Client: The target is putative 2'-deoxynucleoside 5'-phosphate N-hydrolase 1, from Bacteria candidate phyla. The binder is a nanobody, and both chains are numbered sequentially from their first residue.

Target sequence: MKIYFAGSITGGRADQGLYLQIIEVLNHYGEVLTEHIGDSLLGDGGEESDVFSIFNRDVGWLESSDMVVAEVTQVSMGVGYELGIAEKLGKKVICLYRPQEKRISAMVLGNKAFTVLPYETIQDLQIIFEKELS

Starting nanobody, the first parent: QVQLVESGGGLVQAGGSLRLSCAASGYKGTFAYMGWYRQAPGKERELVAGIGGSDGTTYYADSVKGRFTISRDNAKNTVYLQMNSLKPEDTAVYYCAAVESKGSIRFYWGQGTQVTVSS

Predicted complex (target, then binder):
Amino acid sequence: MKIYFAGSITGGRADQGLYLQIIEVLNHYGEVLTEHIGDSLLGDGGEESDVFSIFNRDVGWLESSDMVVAEVTQVSMGVGYELGIAEKLGKKVICLYRPQEKRISAMVLGNKAFTVLPYETIQDLQIIFEKELS
Amino acid sequence: QVQLVESGGGLVQAGGSLRLSCAASGYKGTFAYMGWYRQAPGKERELVAGIGGSDGTTYYADSVKGRFTISRDNAKNTVYLQMNSLKPEDTAVYYCAAVESKGSIRFYWGQGTQVTVSS
């Protein structure tokens, strides 16, 4: 199973440690495709990637995936766009958020095509993924 | 075959210091990410600290910020964790992790090293 993981890069990777933990748990269920792990030498060795190459790679990963897991606590235009593509492609979409945020977009919370779930701990994610990905 | 070998664990008094090392062998190139996880008895494994390969971006769990310092030597494929001002709550098995990102994400794990902090 191929899982596309989406999360915000806003604020200089403020959530990188959290995303790494989510990705580690997801790896028990399948191959994870994401731009969020270690930013040098990602991919097959392009020394510099232009925005067109980045876009096409990420959309290609999303298209090839069996499902999408998104962390939506941080506002991200890129995540919103990826969720829109995932819905139109008919992918299974799980959106995760931390309840301390009071303003998760209605475009996510109100979208019946997505499974939108709160979490606080990695143990919560283990329970969620066992229920939703098994 | 990739192998991760931790060293530097042991018994230390509260307030003391330890330095963990983890050397990776059998890998050509630089891991995208290297880090330290820990697991205390009856608890889930948690990420303690991590460091990116090229940009050196670091992550620290809130419980260790200001006390622990992660560093890496890319030429040796080795990651270090300097642990200062140790507390009994830091008692755990510490695991080295290395993350490869060549299309899909792959984690490699060490065997773990015991750290025990007595009061």
């Amino acid at each position: 199973m191929k899982i596309y993981f989406a999360g915000s890069i806003t604020g200089g990777r403020a959530d990188q440690g959290l995303y790494l933990q989510i990705i580690e748990v997801l790896n028990h269920y399948g191959e994870v495709l994401t731009e969020h792990i270690g930013d040098s030498l990602l991919g097959d060795g392009g020394e510099e990637s232009d925005v067109f190459s980045i876009f096409n790679r990420d959309v290609g990963w999303l298209e090839s995936s069996d499902m999408v897991v998104a962390e939506v606590t941080q506002v991200s235009m890129g995540v919103g766009y990826e969720l829109g593509i995932a819905e139109k492609l008919g992918k299974k979409v799980i959106c995760l958020y931390r309840p301390q945020e009071k303003r998760i977009s209605a475009m996510v919370l109100g979208n019946k095509a997505f499974t939108v779930l709160p979490y606080e701990t990695i143990q919560d994610l283990q329970i969620i993924f066992e229920k939703e990905l098994s | 075959q990739v192998q991760l070998v931790e060293s530097g664990g042991g018994l230390v008094q509260a307030g003391g210091s330890l330095r963990l090392s983890c050397a990776a062998s059998g890998y050509k190139g630089t891991f995208a990410y290297m880090g330290w996880y820990r697991q205390a008895p009856g608890k889930e494994r948690e990420l303690v600290a991590g460091i990116g390969g090229s940009d050196g971006t670091t992550y620290y769990a809130d419980s260790v910020k200001g006390r622990f310092t992660i560093s890496r030597d890319n030429a040796k494929n080795t990651v270090y964790l300097q642990m200062n001002s140790l507390k009994p709550e830091d008692t755990a098995v510490y695991y080295c992790a290395a993350v490869e990102s060549k299309g899909s994400i792959r984690f490699y794990w060490g065997q773990g090293t015991q750290v025990t902090v007595s009061s």

The structures and binding outcomes discussed here are all computed estimates based on predicted interfaces; none has been measured.

Client: Does combining Y33V in CDR1, S54D in CDR2 and V99L in CDR3 confer improved recognition of the target?

Consultant: No, recognition is predicted to worsen greatly. In the parent, the binder's Y33 lies against the target's L20, S54 hydrogen-bonds to the target's D39, and V99 rests on the target's I37. The model cannot place the variant reliably, so its new contacts can't be read. One plausible factor is charge, since S54D puts an acid where the parent's serine meets the acidic D39. The three changes came together, though, so none can be singled out. The parent stays as it was.

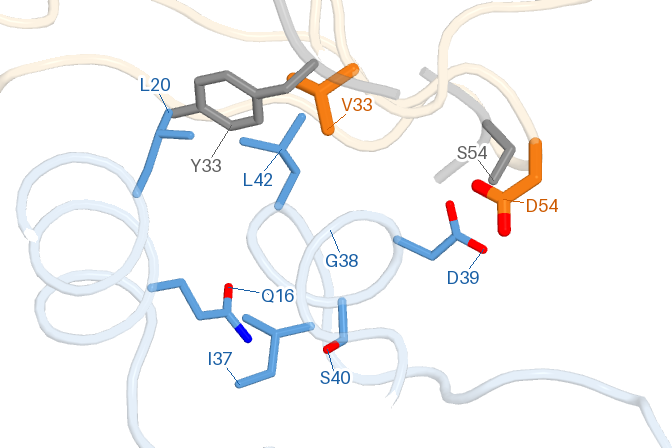
Close-up of S54D and Y33V, with the old side chains in gray, the new ones in orange and target residues including L20, I37 and D39 in blue. Throughout, dashed lines are the polar contacts of just the one model drawn; the text follows the consensus of the predictions, so the two can differ.

Client: Is binding to the target preserved, improved or reduced following Y59M, a single change in CDR2?

Consultant: Reduced, and by a wide margin, according to the prediction. The parent's Y59 sits flat against G17, a helix residue of the target with no side chain of its own. With methionine there, the model loses its confident placement of the nanobody. Methionine is also nonpolar but lacks the aromatic ring, which may be what this spot needs. Y59 is retained.

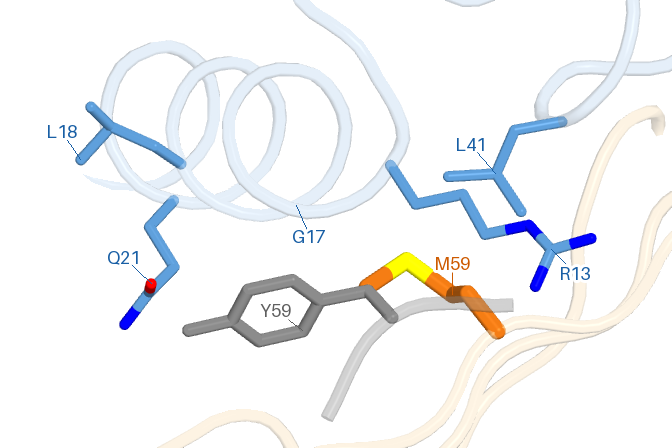
Close-up of Y59M beside the target's G17, Q21 and L41.

Client: Is the variant with Y33V, S54G and S101T, the last of these in CDR3, going to bind the target worse?

Consultant: No, about equally, by prediction. V33 only grazes the target's L20 and I37, where Y33 had made a firmer contact with L20. G54 gives up the hydrogen bond to D39 and lightly meets L41 and L42. T101, in contrast, rests on I37 and G38, where S101 had just brushed I37. The gain at 101 may offset the losses, but the trio can't be separated. With no clear advantage, the variant is not carried forward.

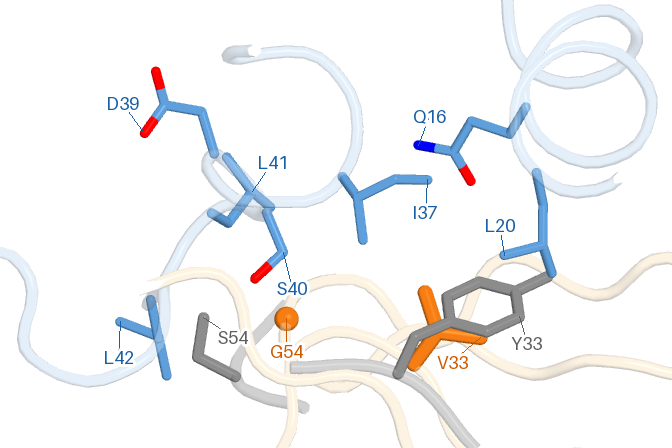
Close-up of S54G and Y33V near the target's L20, I37, D39, L41 and L42.

Client: Does the combination of Y59R, S104G and F107L confer improved recognition of the target?

Consultant: No, recognition is predicted to be far worse. The parent's Y59 contacts G17, its S104 sits against the target's E31, and its F107 fills a patch formed by L20, I23, E24 and N27. No trustworthy pose emerges for the variant. F107L removes an aromatic ring from that patch, which may contribute, but Y59R and S104G changed alongside it. The parent is unchanged.

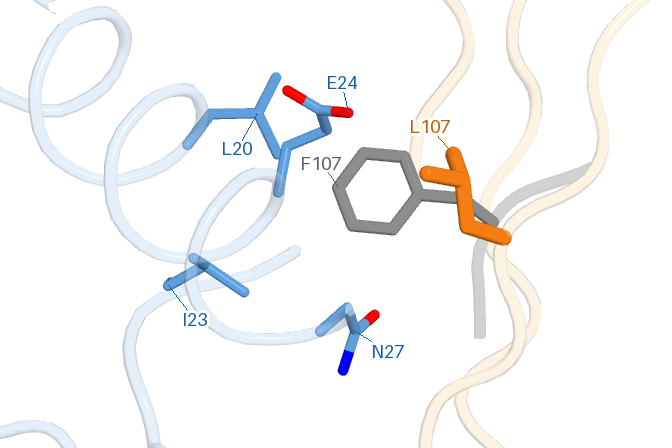
Close-up of F107L, with the variant laid onto the parent's pose, near the target's L20, I23, E24 and N27.

Client: Is binding preserved, improved or reduced following F107W alone?

Consultant: Reduced, with a large predicted loss. This is a clean test of the CDR3 position that covers L20, I23, E24 and N27 on the target's helix. Tryptophan keeps the aromatic character, yet the model no longer settles on a dependable pose. The likeliest reason is size, as the patch that holds phenylalanine may not have room for a larger ring system. F107 remains in the parent.

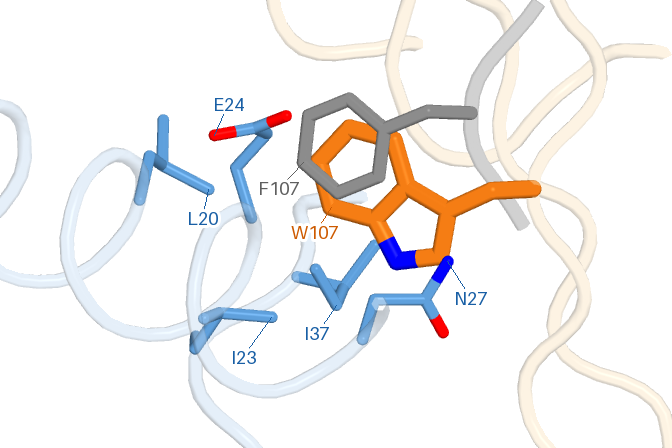
Close-up of F107W near the target's L20, I23, E24, N27 and I37.

Client: Is the variant carrying T57N, S101L and F107I going to bind the target worse?

Consultant: Yes, much worse, as modelled. In the parent, T57 in CDR2 lightly touches the target's Q16, S101 lightly touches I37, and F107 makes the broad contact with the helix. The variant's placement is too uncertain to show what replaces them. Isoleucine is greasy but not aromatic, so F107I may cost ring contact, although the other two changes could share the blame. The parent is kept.

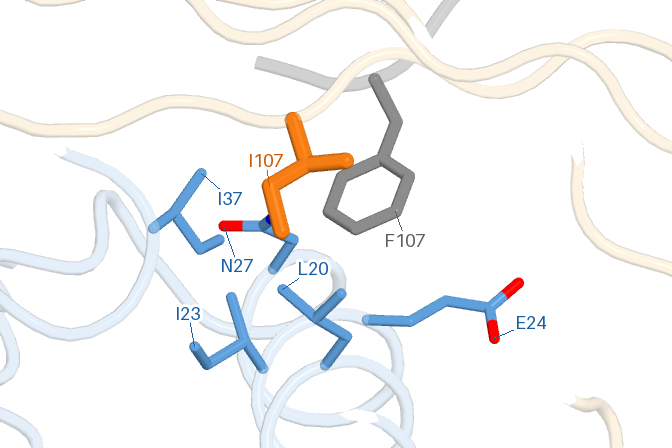
Close-up of F107I near the target's L20, I23, E24, N27 and I37.

Client: Does the variant with Y59R, S104T and F107R confer improved recognition?

Consultant: No, recognition is predicted to worsen severely. Two aromatic side chains, one against G17 and the other against L20, I23, E24 and N27, become arginines, while S104 beside E31 becomes threonine. The binding pose is again unreliable. Placing charge against the nonpolar L20 and I23 is a plausible cost, even with E24 close by, but this variant doesn't show which change does the harm. The parent carries on.

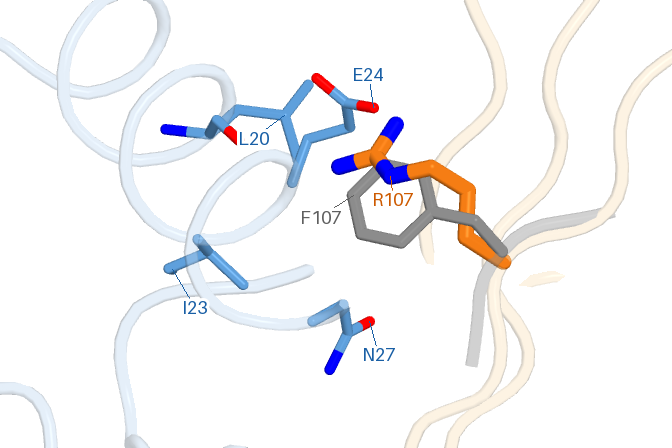
Close-up of F107R, with the variant laid onto the parent's pose, near the target's L20, I23, E24 and N27.

Client: Is binding preserved, improved or reduced following S104T by itself?

Consultant: Preserved, by prediction. S104 rests against the target's E31, on a strand. T104 keeps that contact and adds L33, two residues along. Threonine retains the hydroxyl and brings one extra methyl group, a modest change that may explain why so little shifts. The variant does not displace the parent.

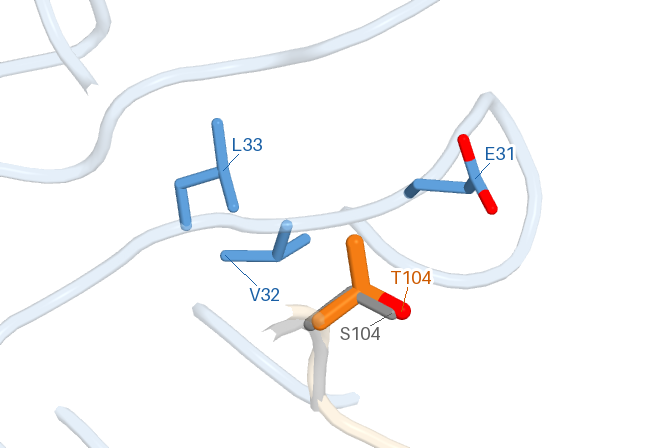
Close-up of S104T near the target's E31, V32 and L33.

Client: Is the G103T variant, changed one position earlier in CDR3, going to bind the target worse?

Consultant: Yes, far worse, the model suggests. G103 makes only slight contact with the target's L33 and W61, so little direct contact is at stake. Even so, the variant has no pose worth trusting. Glycine has no side chain, and the bulk that threonine adds may not fit in this tight spot. G103 stays.

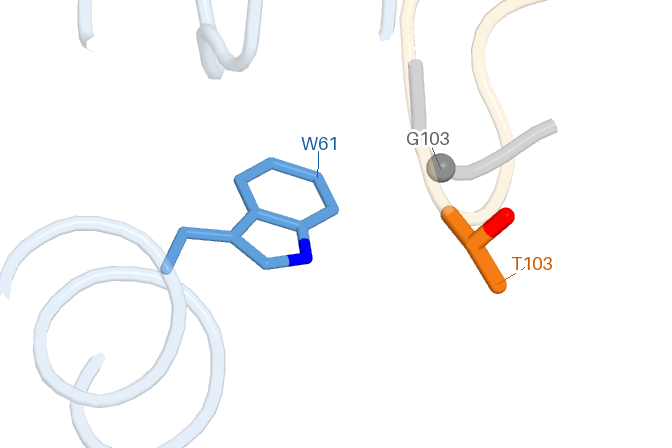
Close-up of G103T near the target's W61.

Client: Does T57S, a single change in CDR2, confer improved recognition of the target?

Consultant: Yes, recognition is predicted to improve plainly. T57 skims the target's Q16, while S57 skims both Q16 and R13. Serine keeps the hydroxyl and is smaller, which may ease the fit. Still, such faint contacts don't really account for the gain. S57 is carried forward, and this variant becomes the parent.

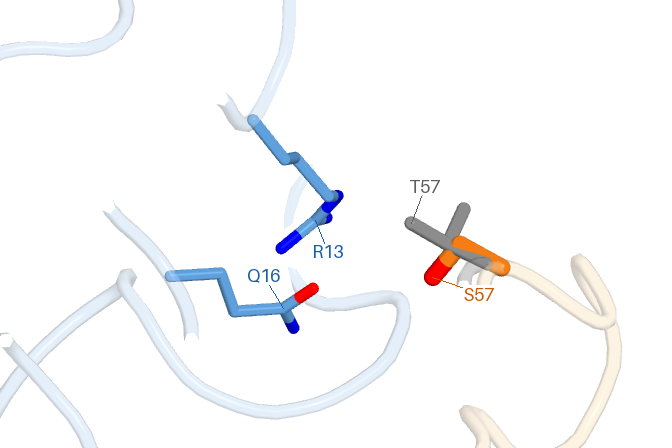
Close-up of T57S near the target's R13 and Q16.

Client: On the new parent, is binding preserved, improved or reduced following I105W?

Consultant: Reduced, with a large predicted drop. I105 is a central CDR3 residue. Its side chain sits among the target's I23, V32, T34 and I37, while its backbone hydrogen-bonds to N27 and pairs with the backbone of V32. The model offers no credible pose with tryptophan there. The side chain is probably too large for the space isoleucine occupies. The parent keeps I105.

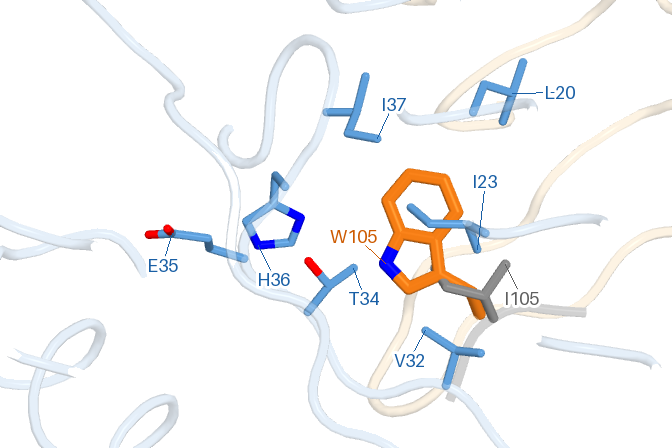
Close-up of I105W near the target's I23, V32, T34 and I37.

Client: Is the variant with T30I, G52W and S101T going to bind the target worse?

Consultant: Yes, considerably worse, by prediction. Neither T30 in CDR1 nor G52 in CDR2 has a steady contact with the target in the parent, and S101 just reaches I37. The variant can't be positioned with confidence, so the contacts don't explain the loss. S101T was tolerated in an earlier combination, which casts more suspicion on T30I, G52W or the way the changes combine. The parent is not replaced.

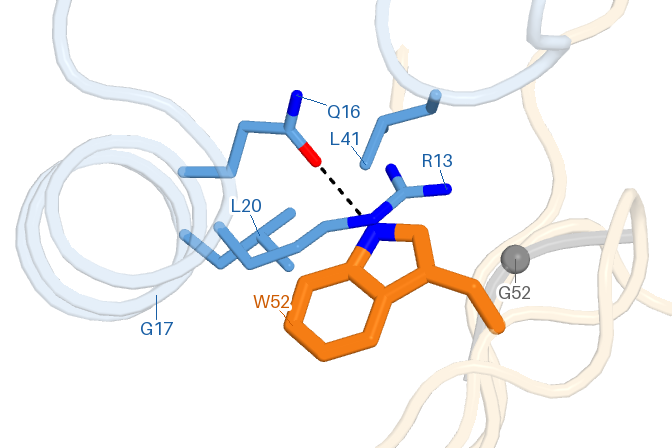
Close-up of G52W near the target's R13, Q16, G17, L20 and L41.

Client: Does the combination of Y33V, G52W and I105V confer improved recognition?

Consultant: Yes, recognition is predicted to improve greatly. W52 now lies over the target's Q16 and L20, where G52 made no steady contact. V33 touches L20 and I37 lightly, in place of Y33's firmer hold on L20, and the neighboring A32 gains a contact with I37. V105 keeps I23, V32, I37 and the backbone pairing with V32, but loses T34 and the backbone hydrogen bond to N27. The broad aromatic contact at 52 may help, yet no variant isolates it, so the credit belongs to the trio. All three changes are carried forward alongside S57 in the new parent.

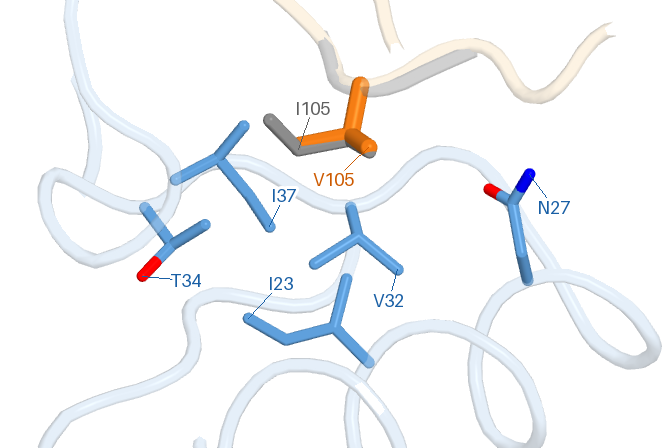
Close-up of I105V near the target's I23, N27, V32, T34 and I37.

Client: Is binding preserved, improved or reduced following G53Y, next to W52?

Consultant: Preserved, as far as the prediction can tell. G53 has no steady contact with the target, whereas Y53 lies against L41. An added aromatic contact might be expected to help, but here it brings no clear benefit, perhaps because it sits at the margin of the interface. The parent retains G53.

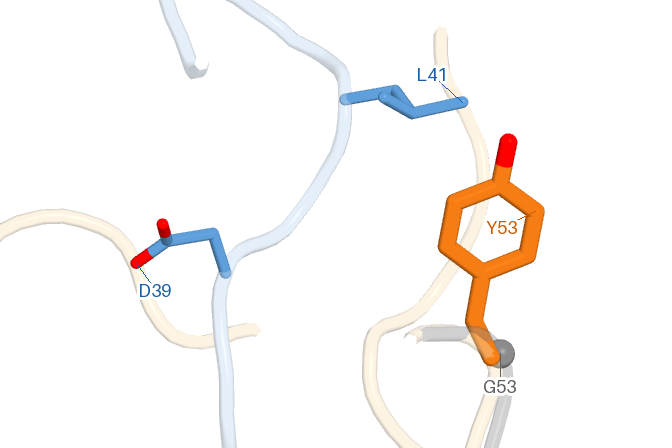
Close-up of G53Y near the target's D39 and L41.

Client: Is the variant with F31Y in CDR1 and S101F and R106Y in CDR3 going to bind the target worse?

Consultant: Yes, worse, by a plain predicted margin. S101 rests on I37, and its side chain hydrogen-bonds to the backbone of G38. F101 spreads over T34, I37 and G38 but loses that bond. F31 and R106 give up faint contacts with S40 and N27. Elsewhere, A32 and V99 lose I37, S57 swaps its hydrogen bond from Q16 to R13, V33 gains L20, and S54 bonds to D39. The bulky F101 may crowd its neighbors off I37, though the three changes can't be separated. The parent stands.

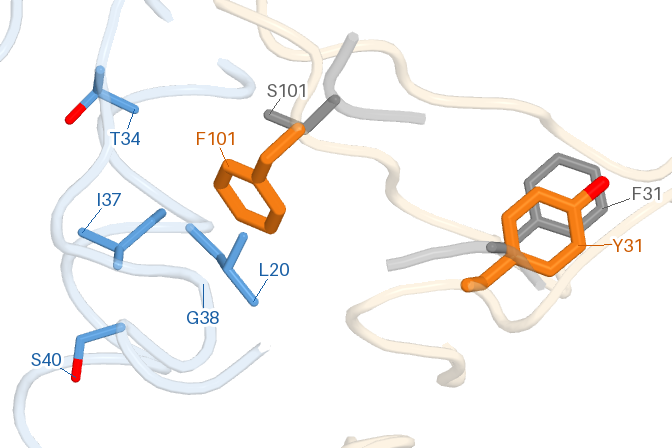
Close-up of S101F and F31Y near the target's T34, I37, G38 and S40.

Client: Does V105L confer improved recognition?

Consultant: No, recognition is predicted to be far worse. L105 still reaches I23, V32 and I37, and even adds T34, so side-chain contact is not what's missing. The backbone pairing with V32 is no longer seen, and S57 shifts its hydrogen bond from Q16 to R13. Leucine is the same size as the isoleucine once accepted here, so its different shape may be what disturbs the pairing. V105 is kept.

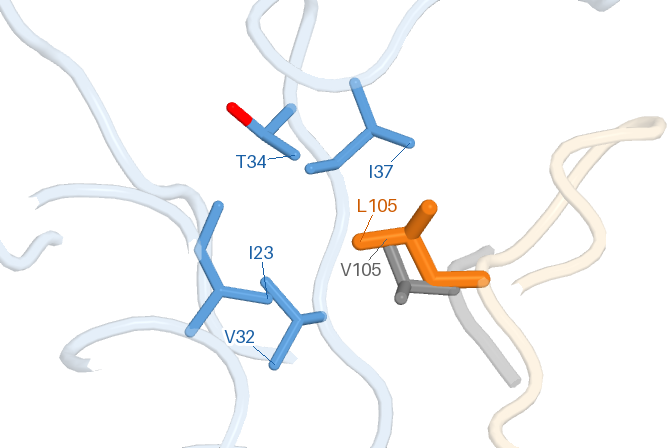
Close-up of V105L near the target's I23, V32, T34 and I37.

Client: Is binding preserved, improved or reduced following S104V?

Consultant: Preserved, according to the prediction. S104 touches E31 and hydrogen-bonds to it. V104 can't make that side-chain bond, but it keeps contact with E31 and adds L33. The extra nonpolar contact may make up for the lost polar one. The parent is unchanged.

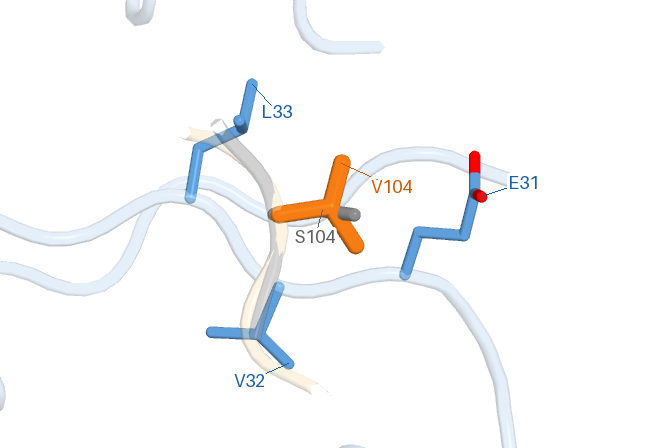
Close-up of S104V near the target's E31, V32 and L33.

Client: Is the G53D variant going to bind the target worse?

Consultant: No, about equally, by prediction. Neither G53 nor D53 holds a steady contact with the target, so the added negative charge probably has little to act on. The parent keeps G53.

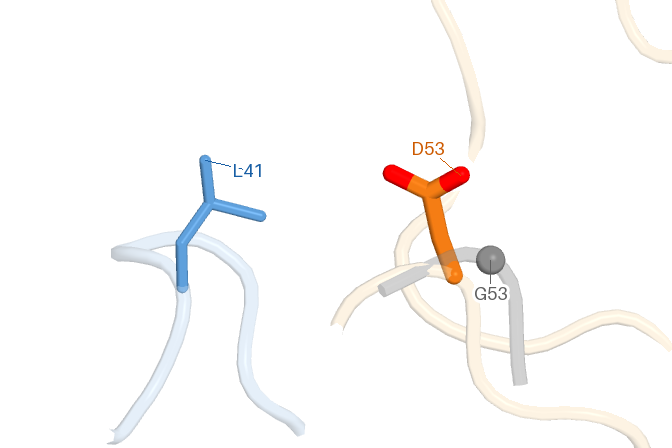
Close-up of G53D near the target's L41.

Client: Which design ends up as the overall best?

Consultant: The parent carrying Y33V, G52W, T57S and I105V, which is predicted to bind far better than the starting nanobody.

Best design: QVQLVESGGGLVQAGGSLRLSCAASGYKGTFAVMGWYRQAPGKERELVAGIWGSDGSTYYADSVKGRFTISRDNAKNTVYLQMNSLKPEDTAVYYCAAVESKGSVRFYWGQGTQVTVSS

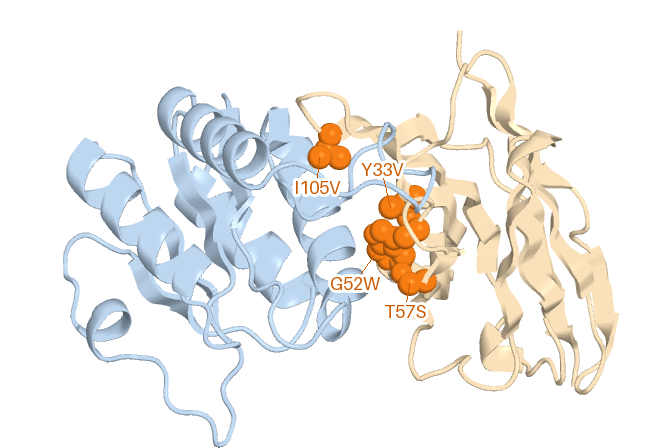
The whole complex, with the target in pale blue, the binder in pale orange and the side chains that differ from the start as orange spheres.

Client: What does this target want from a binder?

Consultant: The predictions favor a nonpolar CDR3 core set against the target's helix and strand. Position 105 wants valine or isoleucine, paired through its backbone with V32; leucine and tryptophan each fail there alone. Position 107 wants phenylalanine over L20, I23 and E24. Tryptophan fails alone, and leucine, isoleucine and arginine appear only in failed combinations. Position 103 favors glycine over threonine.

In CDR2, tyrosine at 59 suits G17. Methionine fails alone, and arginine appears only in failed combinations. Serine at 57 is favored over threonine. Tryptophan at 52 covers Q16 and L20 in the best design but also appears in a failed trio, so its value may depend on its partners.

Other positions are more forgiving. Serine, threonine and valine perform alike at 104 beside E31, as do glycine, tyrosine and aspartate at 53. At 101, a small polar residue near I37 and G38 looks safer than leucine or phenylalanine, though those were tried only in combinations. The same doubt covers S54D and V99L. The main things to avoid are oversized side chains in the CDR3 core and, more tentatively, added acid near D39.